Mutational analysis of a minibinder against a cupin domain protein

The target is a cupin domain-containing protein from Eubacteriales, and the sequence used may cover only one domain of it.

Target sequence: MKADLVDNYLLSNIFQKLPDASEFECEEDLLTKGPLRISRILSRGQTSQVYEQEEDEWVMLLVGEAEIAFPDEHGHSIALRSGDFIFLQAGRRHQVTRTSDPCLWLCVFFAADSE

The site is a run of strands and adjoining loops, where acidic side chains lie beside hydrophobic ones. The starting design is a helical minibinder of 87 residues.

Starting sequence: EEELFRKHVPIFNRVMREIVRRVNELRRAGGSEVGRPLTEAELERLLRDAAELLKREAAGIIDPEEYRRAKALFLRLARRHLEYFRQ

The two are predicted to dock like this:
């Protein structure tokens, strides 16, 4: 995502300058600062594998709809719509089993707490 | 081509996810908090890496004759996808 220079300030809009993403979903880092990483993901109905990650993640669905399944939790799934957010703690396996076309995510990754 | 893509989408997605992860790392390597455009040399290296990863993921799963067609398709689509990051 490219920023615009507005009155000597760099300004970006998460809804603008979106990638094509027609074959593959597109994850783009918006900010990396120490252990903090903020990304946007544009999906267009792509299937995903089961993810298991080392970081904690706070994720918000900005545009569209999706379903997330939790295979280690009896296969339970939740439906998300625009404005919904969820915390995905490090090590919690999950899979995006469905998205709308389009489906835009805001993802915030940060260092997990020690056990 | 569409049928071939759909048949191997799970493998293609696994490879592309790793390649996009590397894209985002490379764009940060210059010390910027906001990603810079990929160079042409970086794009070509990423596509070579994608071919290597695809070979590993396809081993024992995709028939060797079909693999040649799948590889050509995947790399063409991967190049188109990654051009976004050269802006």
């Amino acid at each position: 995502m490219k920023a615009d220079l507005v009155d000597n300030y760099l300004l970006s809009n998460i809804f603008q300058k979106l990638p094509d993403a027609s074959e593959f979903e597109c994850e783009e880092d918006l900010l990396t600062k120490g252990p903090l990483r903020i990304s946007r993901i544009l999906s267009r109905g792509q299937t995903s594998q089961v993810y298991e990650q080392e970081e904690d993640e706070w994720v918000m669905l900005l545009v569209g709809e999706a379903e997330i399944a939790f295979p280690d939790e009896h296969g339970h799934s939740i439906a998300l719509r625009s404005g919904d957010f969820i915390f995905l703690q490090a090590g919690r396996r999950h899979q995006v089993t469905r998205t709308s076309d389009p489906c835009l995510w805001l993802c915030v990754f940060f260092a997990a707490d020690s056990e | 081509e569409e049928e071939l893509f759909r048949k191997h989408v799970p493998i293609f997605n696994r490879v592309m996810r790793e390649i996009v992860r590397r894209v985002n790392e490379l764009r940060r390597a210059g010390g910027s908090e906001v990603g810079r455009p990929l160079t042409e040399a970086e794009l070509e290296r990423l596509l070579r890496d994608a071919a290597e990863l695809l070979k590993r993921e396809a081993a024992g799963i995709i028939d060797p004759e079909e693999y040649r067609r799948a590889k050509a398709l995947f790399l063409r689509l991967a190049r188109r996808h990654l051009e976004y990051f050269r802006q």

In the starting model, binder helices 1 and 3 gather around target Phe24 and lie along the strand from target Cys26 to Asp29, while a binder loop reaches target Lys33. All structures and outcomes are computed rather than measured, with each mutation's effect inferred from how a structure prediction rates the interface. Each step mutates the template, meaning the best binder so far, and is compared with it.

1. Glycine 35 to proline, in the loop after helix 1, improves predicted binding. Gly35 has no consistent contact with the target, whereas Pro35 rests against target Asp29 and Leu30. Nearby, binder Arg27 gains a hydrogen bond to the backbone of target Asp29, and binder Glu33 gains contact with target Thr32. Proline adds nonpolar surface and restricts the backbone, which probably settles the loop against the strand. This variant becomes the template.

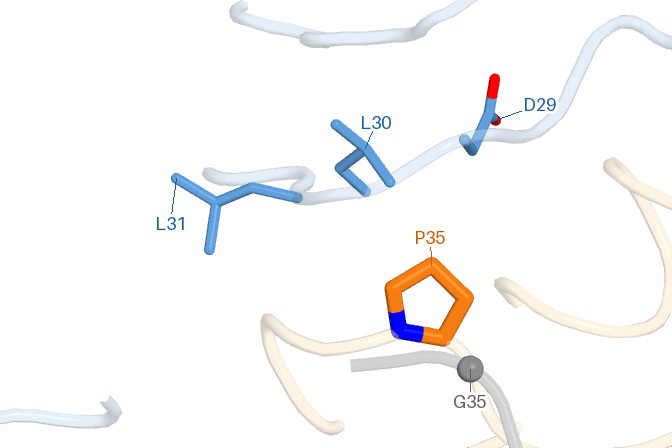
Glycine 35 to proline, with the old residue in gray, the new one in orange, and target Asp29, Leu30 and Leu31 in blue. Throughout, dashed lines are the polar contacts of just the one model drawn; the text counts only contacts that most of the models share.

2. Glutamate 33 to phenylalanine in the loop, with arginine 80 to histidine in helix 3, reduces predicted binding. Phe33 keeps the backbone hydrogen bond with target Thr32 but cannot form the salt bridge to target Lys33. His80 gives up the salt bridge to target Glu23 and only grazes target Asp20, and binder Arg27 loses its backbone bond to target Asp29. Lost charge pairing is a likely cause, although the share of each mutation is unknown.

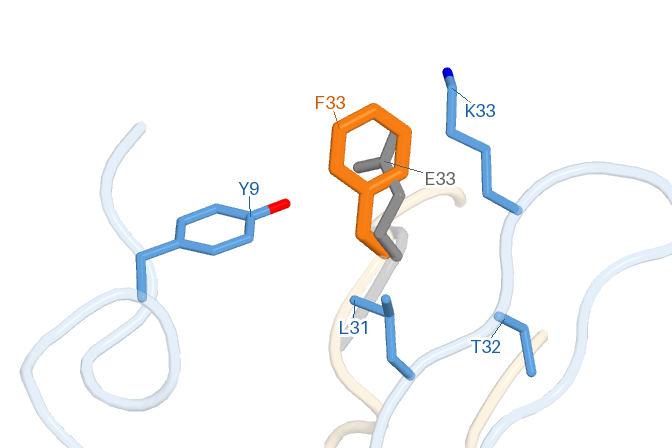
Glutamate 33 to phenylalanine, beside target Leu31, Thr32 and Lys33.

3. With glutamate 33 to tryptophan and tyrosine 84 to isoleucine, predicted binding is greatly reduced. In the template, Tyr84 of helix 3 lies against target Pro19, Cys26 and Glu28 and hydrogen bonds to target Glu28, Arg40 and the Lys17 backbone. The variant cannot be placed reliably on the target, so its contacts are unknown. Losing both the ring at 84 and the charge at 33 may undermine separate parts of the interface.

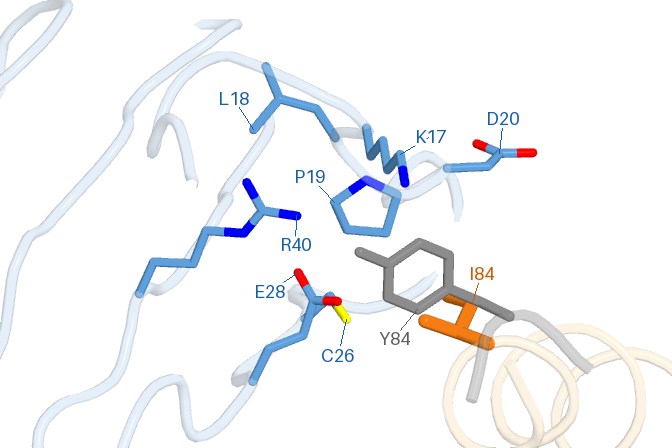
Tyrosine 84 to isoleucine, among target Lys17, Pro19, Cys26, Glu28 and Arg40.

4. With valine 20 to glutamine in helix 1 and valine 34 to tryptophan in the loop, predicted binding is improved. Val20 simply rests against target Glu27, while Gln20 hydrogen bonds to the backbone of target Glu25 and Glu27, an arrangement that suits an amide. Val34 only brushes target Leu30 and Leu31, while the larger Trp34 reaches target Ala3, Leu10, Ser12 and Leu31. Either change could explain the gain, and both enter the template.

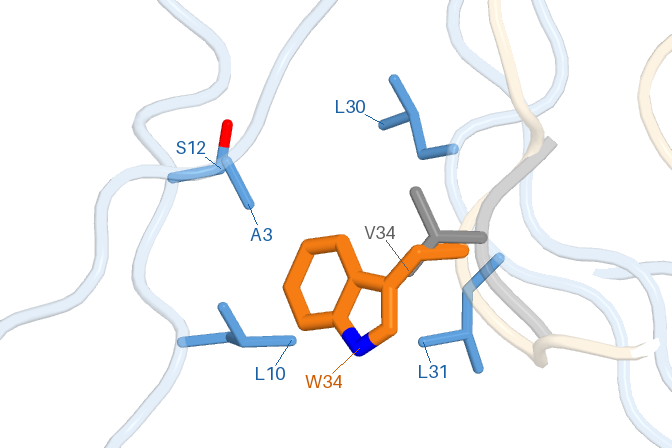
Valine 34 to tryptophan, with target Ala3, Leu10, Ser12, Leu30 and Leu31.

5. Methionine 16 to phenylalanine, in helix 1, leaves predicted binding essentially unchanged. Both side chains sit against target Phe24, suggesting that either hydrophobic group serves. Elsewhere, binder Gln20 and Arg28 gain contacts while binder Arg14, Leu77 and His81 lose some. The template keeps Met16.

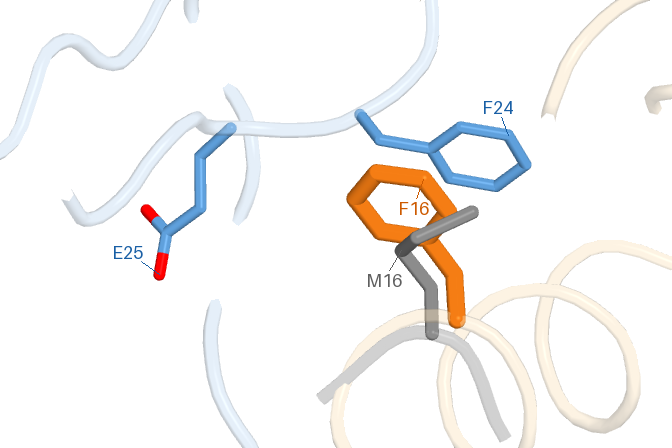
Methionine 16 to phenylalanine, next to target Phe24 and Glu25.

6. Mutating tryptophan 34 to glutamate reduces predicted binding. The broad contact of the indole ring gives way to a marginal approach to target Ala3 and Leu10, and binder Arg27 no longer bonds to the backbone of target Asp29. A carboxylate is probably a poor match for this largely nonpolar patch.

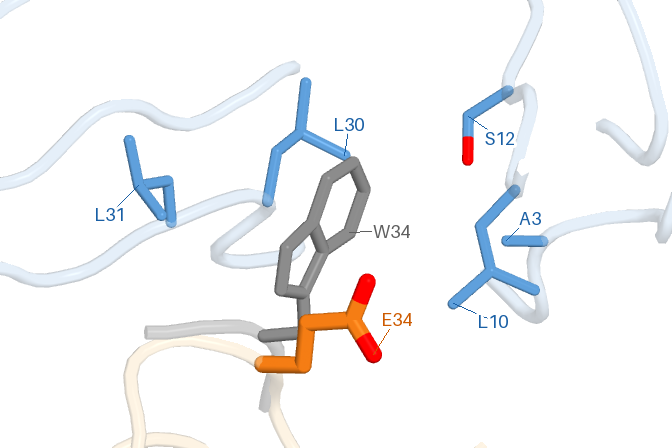
Tryptophan 34 to glutamate, near target Ala3, Leu10, Ser12 and Leu31.

7. Glutamate 33 to serine is combined with glutamate 42 to aspartate in helix 2, and predicted binding is reduced. Ser33 hydrogen bonds to the backbone of target Thr32 but loses the salt bridge to target Lys33, and binder Trp34 parts from target Leu31. Neither residue at binder position 42 makes a lasting target contact, so the loop mutation is the likelier cause, though it is not isolated.

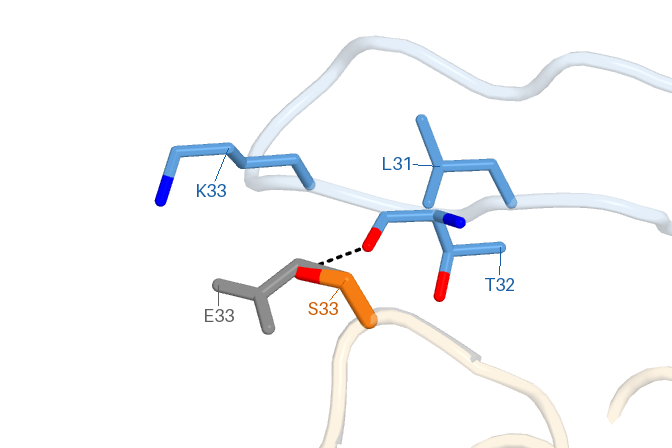
Glutamate 33 to serine, beside target Leu31, Thr32 and Lys33.

8. Phenylalanine 12 to valine in helix 1, together with tryptophan 34 to methionine, sharply reduces predicted binding. Val12 still touches target Phe24, but with a smaller side chain, and binder Phe5 loses contact with target Glu23. Met34 only skims the patch that Trp34 covers. Thinner packing around target Phe24 is a plausible cause, but the loop change may also contribute.

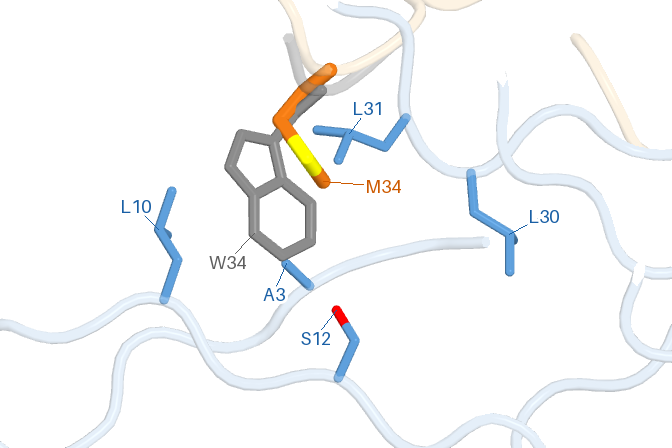
Tryptophan 34 to methionine, near target Ala3, Leu10, Leu30 and Leu31.

9. After valine 23 to alanine in helix 1 and glutamate 33 to serine, predicted binding is about the same. Ser33 again keeps its hold on target Thr32 without the salt bridge. Binder Gln20 gains packing against target Cys26 and Glu27 but loses its bond to target Glu25. Although binder position 23 has no steady contact in either form, comparison with step 7 suggests that alanine may offset a cost of serine. Neither mutation is adopted here.

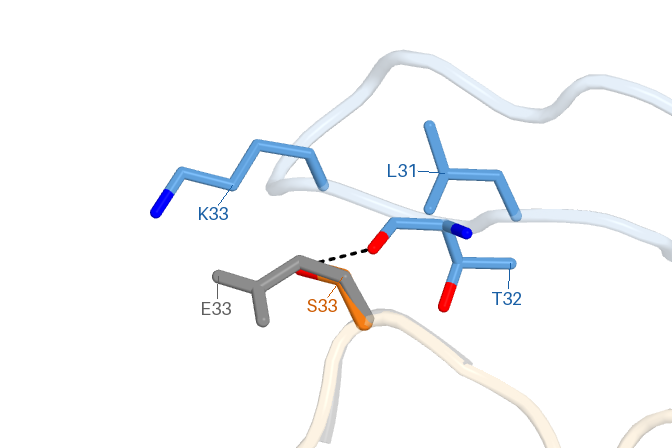
Glutamate 33 to serine, shown with target Leu31, Thr32 and Lys33.

10. Isoleucine 61 to valine leaves predicted binding effectively unchanged. This loop position does not engage the target with either side chain, so removing a methyl group's worth of bulk presumably matters little. Ile61 stays in the template.

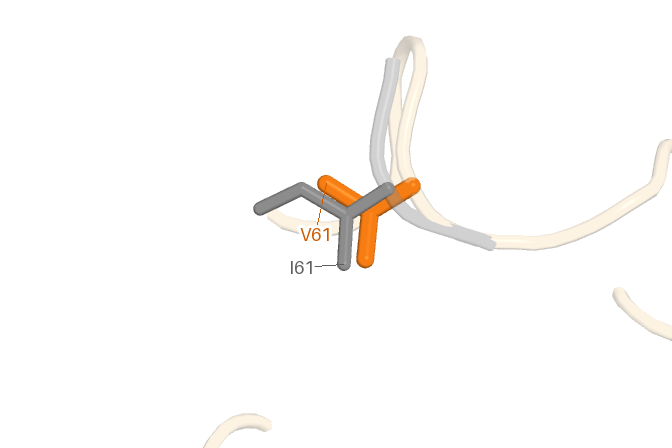
Isoleucine 61 to valine, with no target residue close enough to draw.

11. Phenylalanine 74 to asparagine, in helix 3, greatly reduces predicted binding. Phe74 belongs to the hydrophobic cluster around target Phe24, and without it the prediction finds no dependable arrangement of the complex. A small polar amide probably cannot supply the nonpolar surface that the target ring needs.

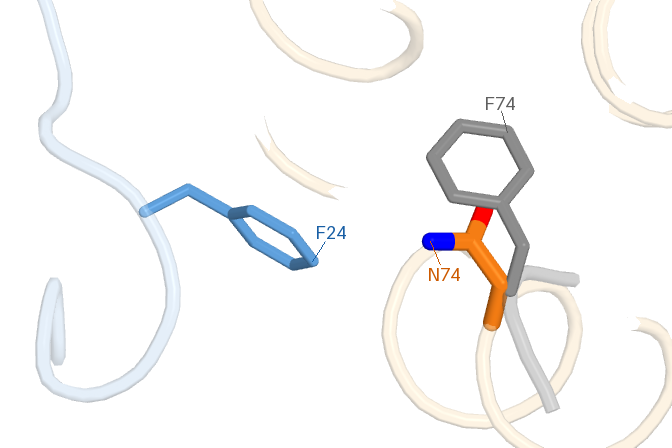
Phenylalanine 74 to asparagine, with target Phe24.

12. When the mutation is glutamate 33 to histidine, predicted binding is reduced. His33 bonds to the backbone of target Thr32 and still touches target Lys33, but the salt bridge is gone, and neither it nor binder Trp34 retains contact with target Leu31. This single mutation supports a preference for glutamate, probably through charge pairing, although step 9 shows that its loss can be tolerated in another context.

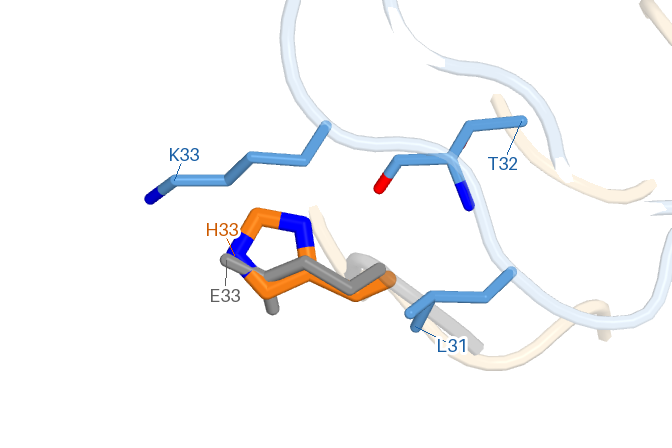
Glutamate 33 to histidine, beside target Leu31, Thr32 and Lys33.

13. Changing phenylalanine 12 to histidine produces a large reduction in predicted binding. Phe12 lies against target Phe24, whereas the variant has no reliable placement from which to read contacts. Histidine is aromatic but smaller and more polar. Taken with the valine in step 8, this suggests that the position needs both bulk and hydrophobicity.

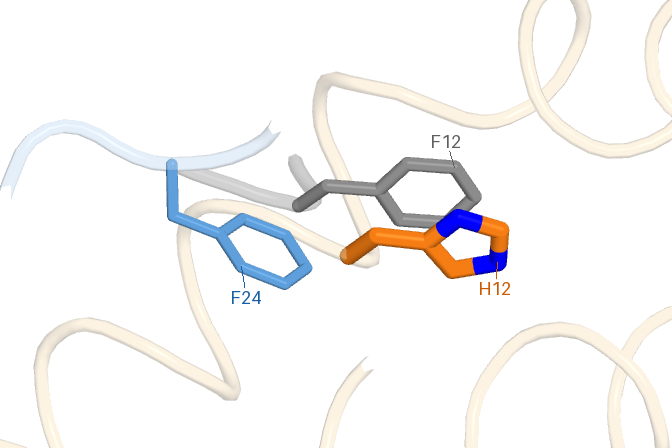
Phenylalanine 12 to histidine, with target Phe24.

14. With tyrosine 84 to phenylalanine, predicted binding shows no clear change. Removing the hydroxyl eliminates the hydrogen bonds to target Lys17, Glu28 and Arg40, but the ring stays against target Pro19, Cys26 and Glu28 and also meets target Leu18. Ring packing therefore seems to matter more than those bonds, which is compatible with step 3. The template retains Tyr84.

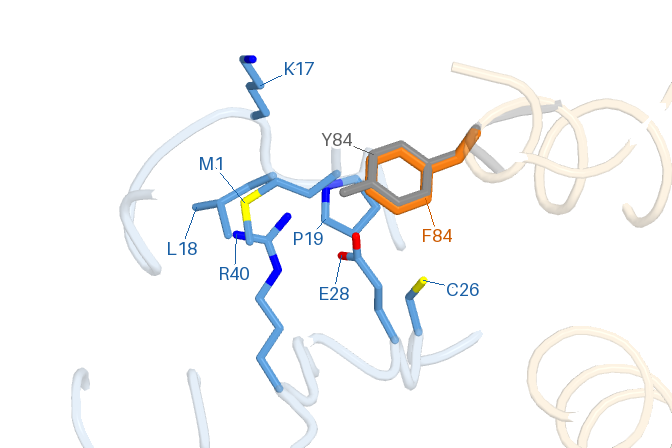
Tyrosine 84 to phenylalanine, among target Lys17, Leu18, Pro19, Cys26, Glu28 and Arg40.

15. Valine 23 to alanine, together with tryptophan 34 to valine, improves predicted binding. Ala23 makes no persistent target contact, and Val34 keeps only target Leu10 from the tryptophan's patch. Binder Gln20 gains packing against target Cys26 and Glu27, binder Arg28 meets target Arg37, and binder Glu33 leaves target Leu31. These contacts do not clearly explain the gain. As in step 9, alanine may help indirectly, but it is never tested alone. Both mutations enter the template, returning position 34 to its starting residue.

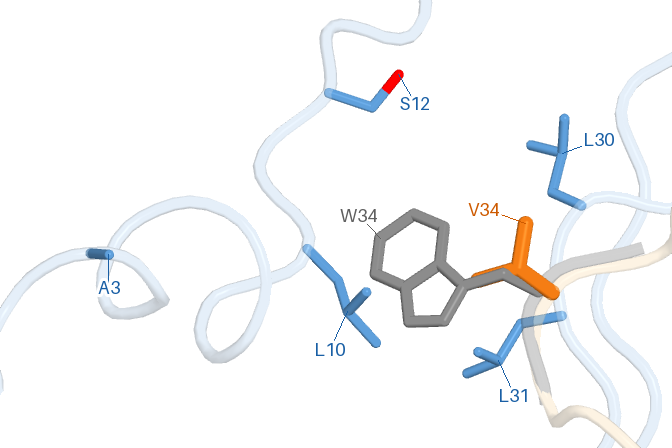
Tryptophan 34 to valine, near target Ala3, Leu10, Ser12 and Leu31.

16. Phenylalanine 12 to aspartate is paired with phenylalanine 74 to glutamine, and predicted binding is greatly reduced. Both original rings contact target Phe24, and the variant cannot be positioned with confidence. In line with steps 11 and 13, polar replacements probably dismantle this hydrophobic cluster and may also disturb the binder's own helix packing.

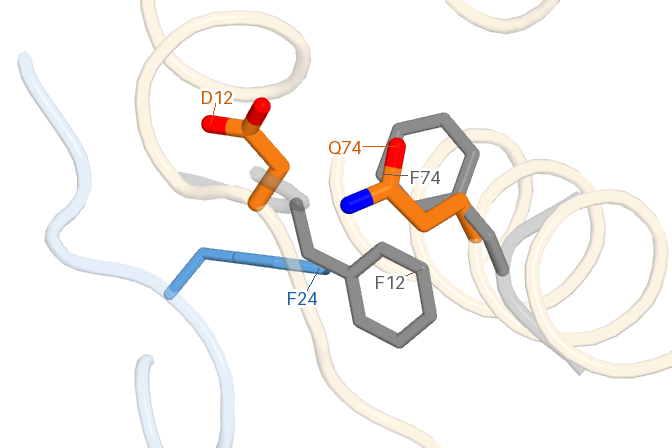
Phenylalanine 12 to aspartate and phenylalanine 74 to glutamine, laid onto the template's pose beside target Phe24.

17. Arginine 17 to asparagine and arginine 27 to methionine, both in helix 1, together reduce predicted binding. Arg17 lies against target Tyr51 and hydrogen bonds to it, while the shorter Asn17 scarcely reaches target Gln49 and Tyr51. Met27 cannot replace the arginine's bond to the backbone of target Asp29 and has no stable contact. The pair also removes positive charge near an acidic surface, which may add to the cost.

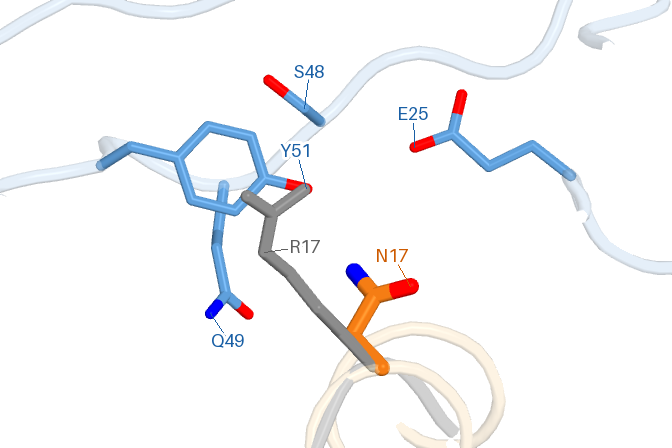
Arginine 17 to asparagine, with target Glu25, Ser48, Gln49 and Tyr51.

18. Arginine 17 to valine leaves predicted binding roughly unchanged. Val17 loses the hydrogen bond and hardly meets target Tyr51, and binder Leu77 loses contact with target Phe24. The Tyr51 interaction thus appears dispensable. This points toward Arg27 as the more important loss in step 17, although a penalty specific to Asn17 remains possible. The mutation is not carried forward.

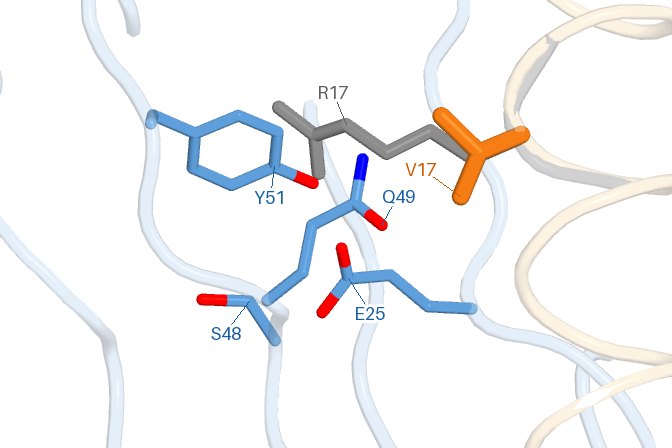
Arginine 17 to valine, with target Glu25, Ser48, Gln49 and Tyr51.

The best design overall is the template from step 15. It carries valine 20 to glutamine, valine 23 to alanine and glycine 35 to proline. Its predicted binding is greatly improved over the start, and its interface is modelled with confidence.

Final sequence: EEELFRKHVPIFNRVMREIQRRANELRRAGGSEVPRPLTEAELERLLRDAAELLKREAAGIIDPEEYRRAKALFLRLARRHLEYFRQ

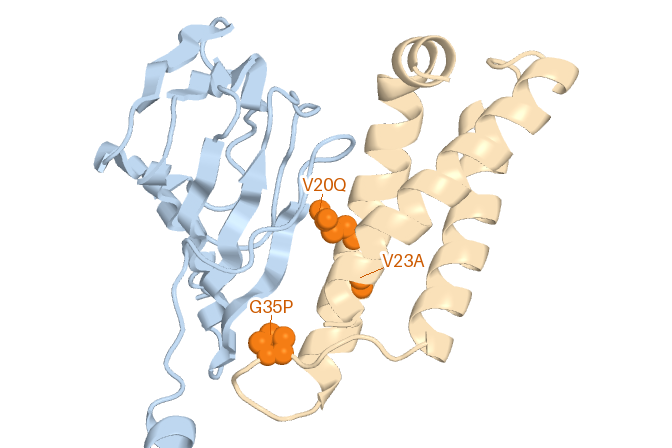
The final complex, with the target in pale blue, the binder in pale orange, and the side chains that differ from the start as orange spheres.

Above all, the predictions favor a hydrophobic cluster around target Phe24. Binder positions 12 and 74 do best with phenylalanine among the residues tried, while position 16 accepts methionine or phenylalanine. At binder position 84, an aromatic ring against target Pro19, Cys26 and Glu28 appears sufficient, with or without a hydroxyl.

Along the target strand, the favored design bonds to the backbone through binder Gln20, Asn24 and Arg27, although their individual contributions are not isolated, and it has a small alanine at position 23. In the binder loop, the predictions favor proline at 35 and glutamate at 33, opposite target Lys33. Valine is enough at 34 alongside Ala23, and position 17 need not be arginine. The changes to avoid are polar or smaller residues at 12 and 74, a negative charge at 34 and, less certainly, loss of the ring at 84 or of the charged side chains at 27, 33 and 80.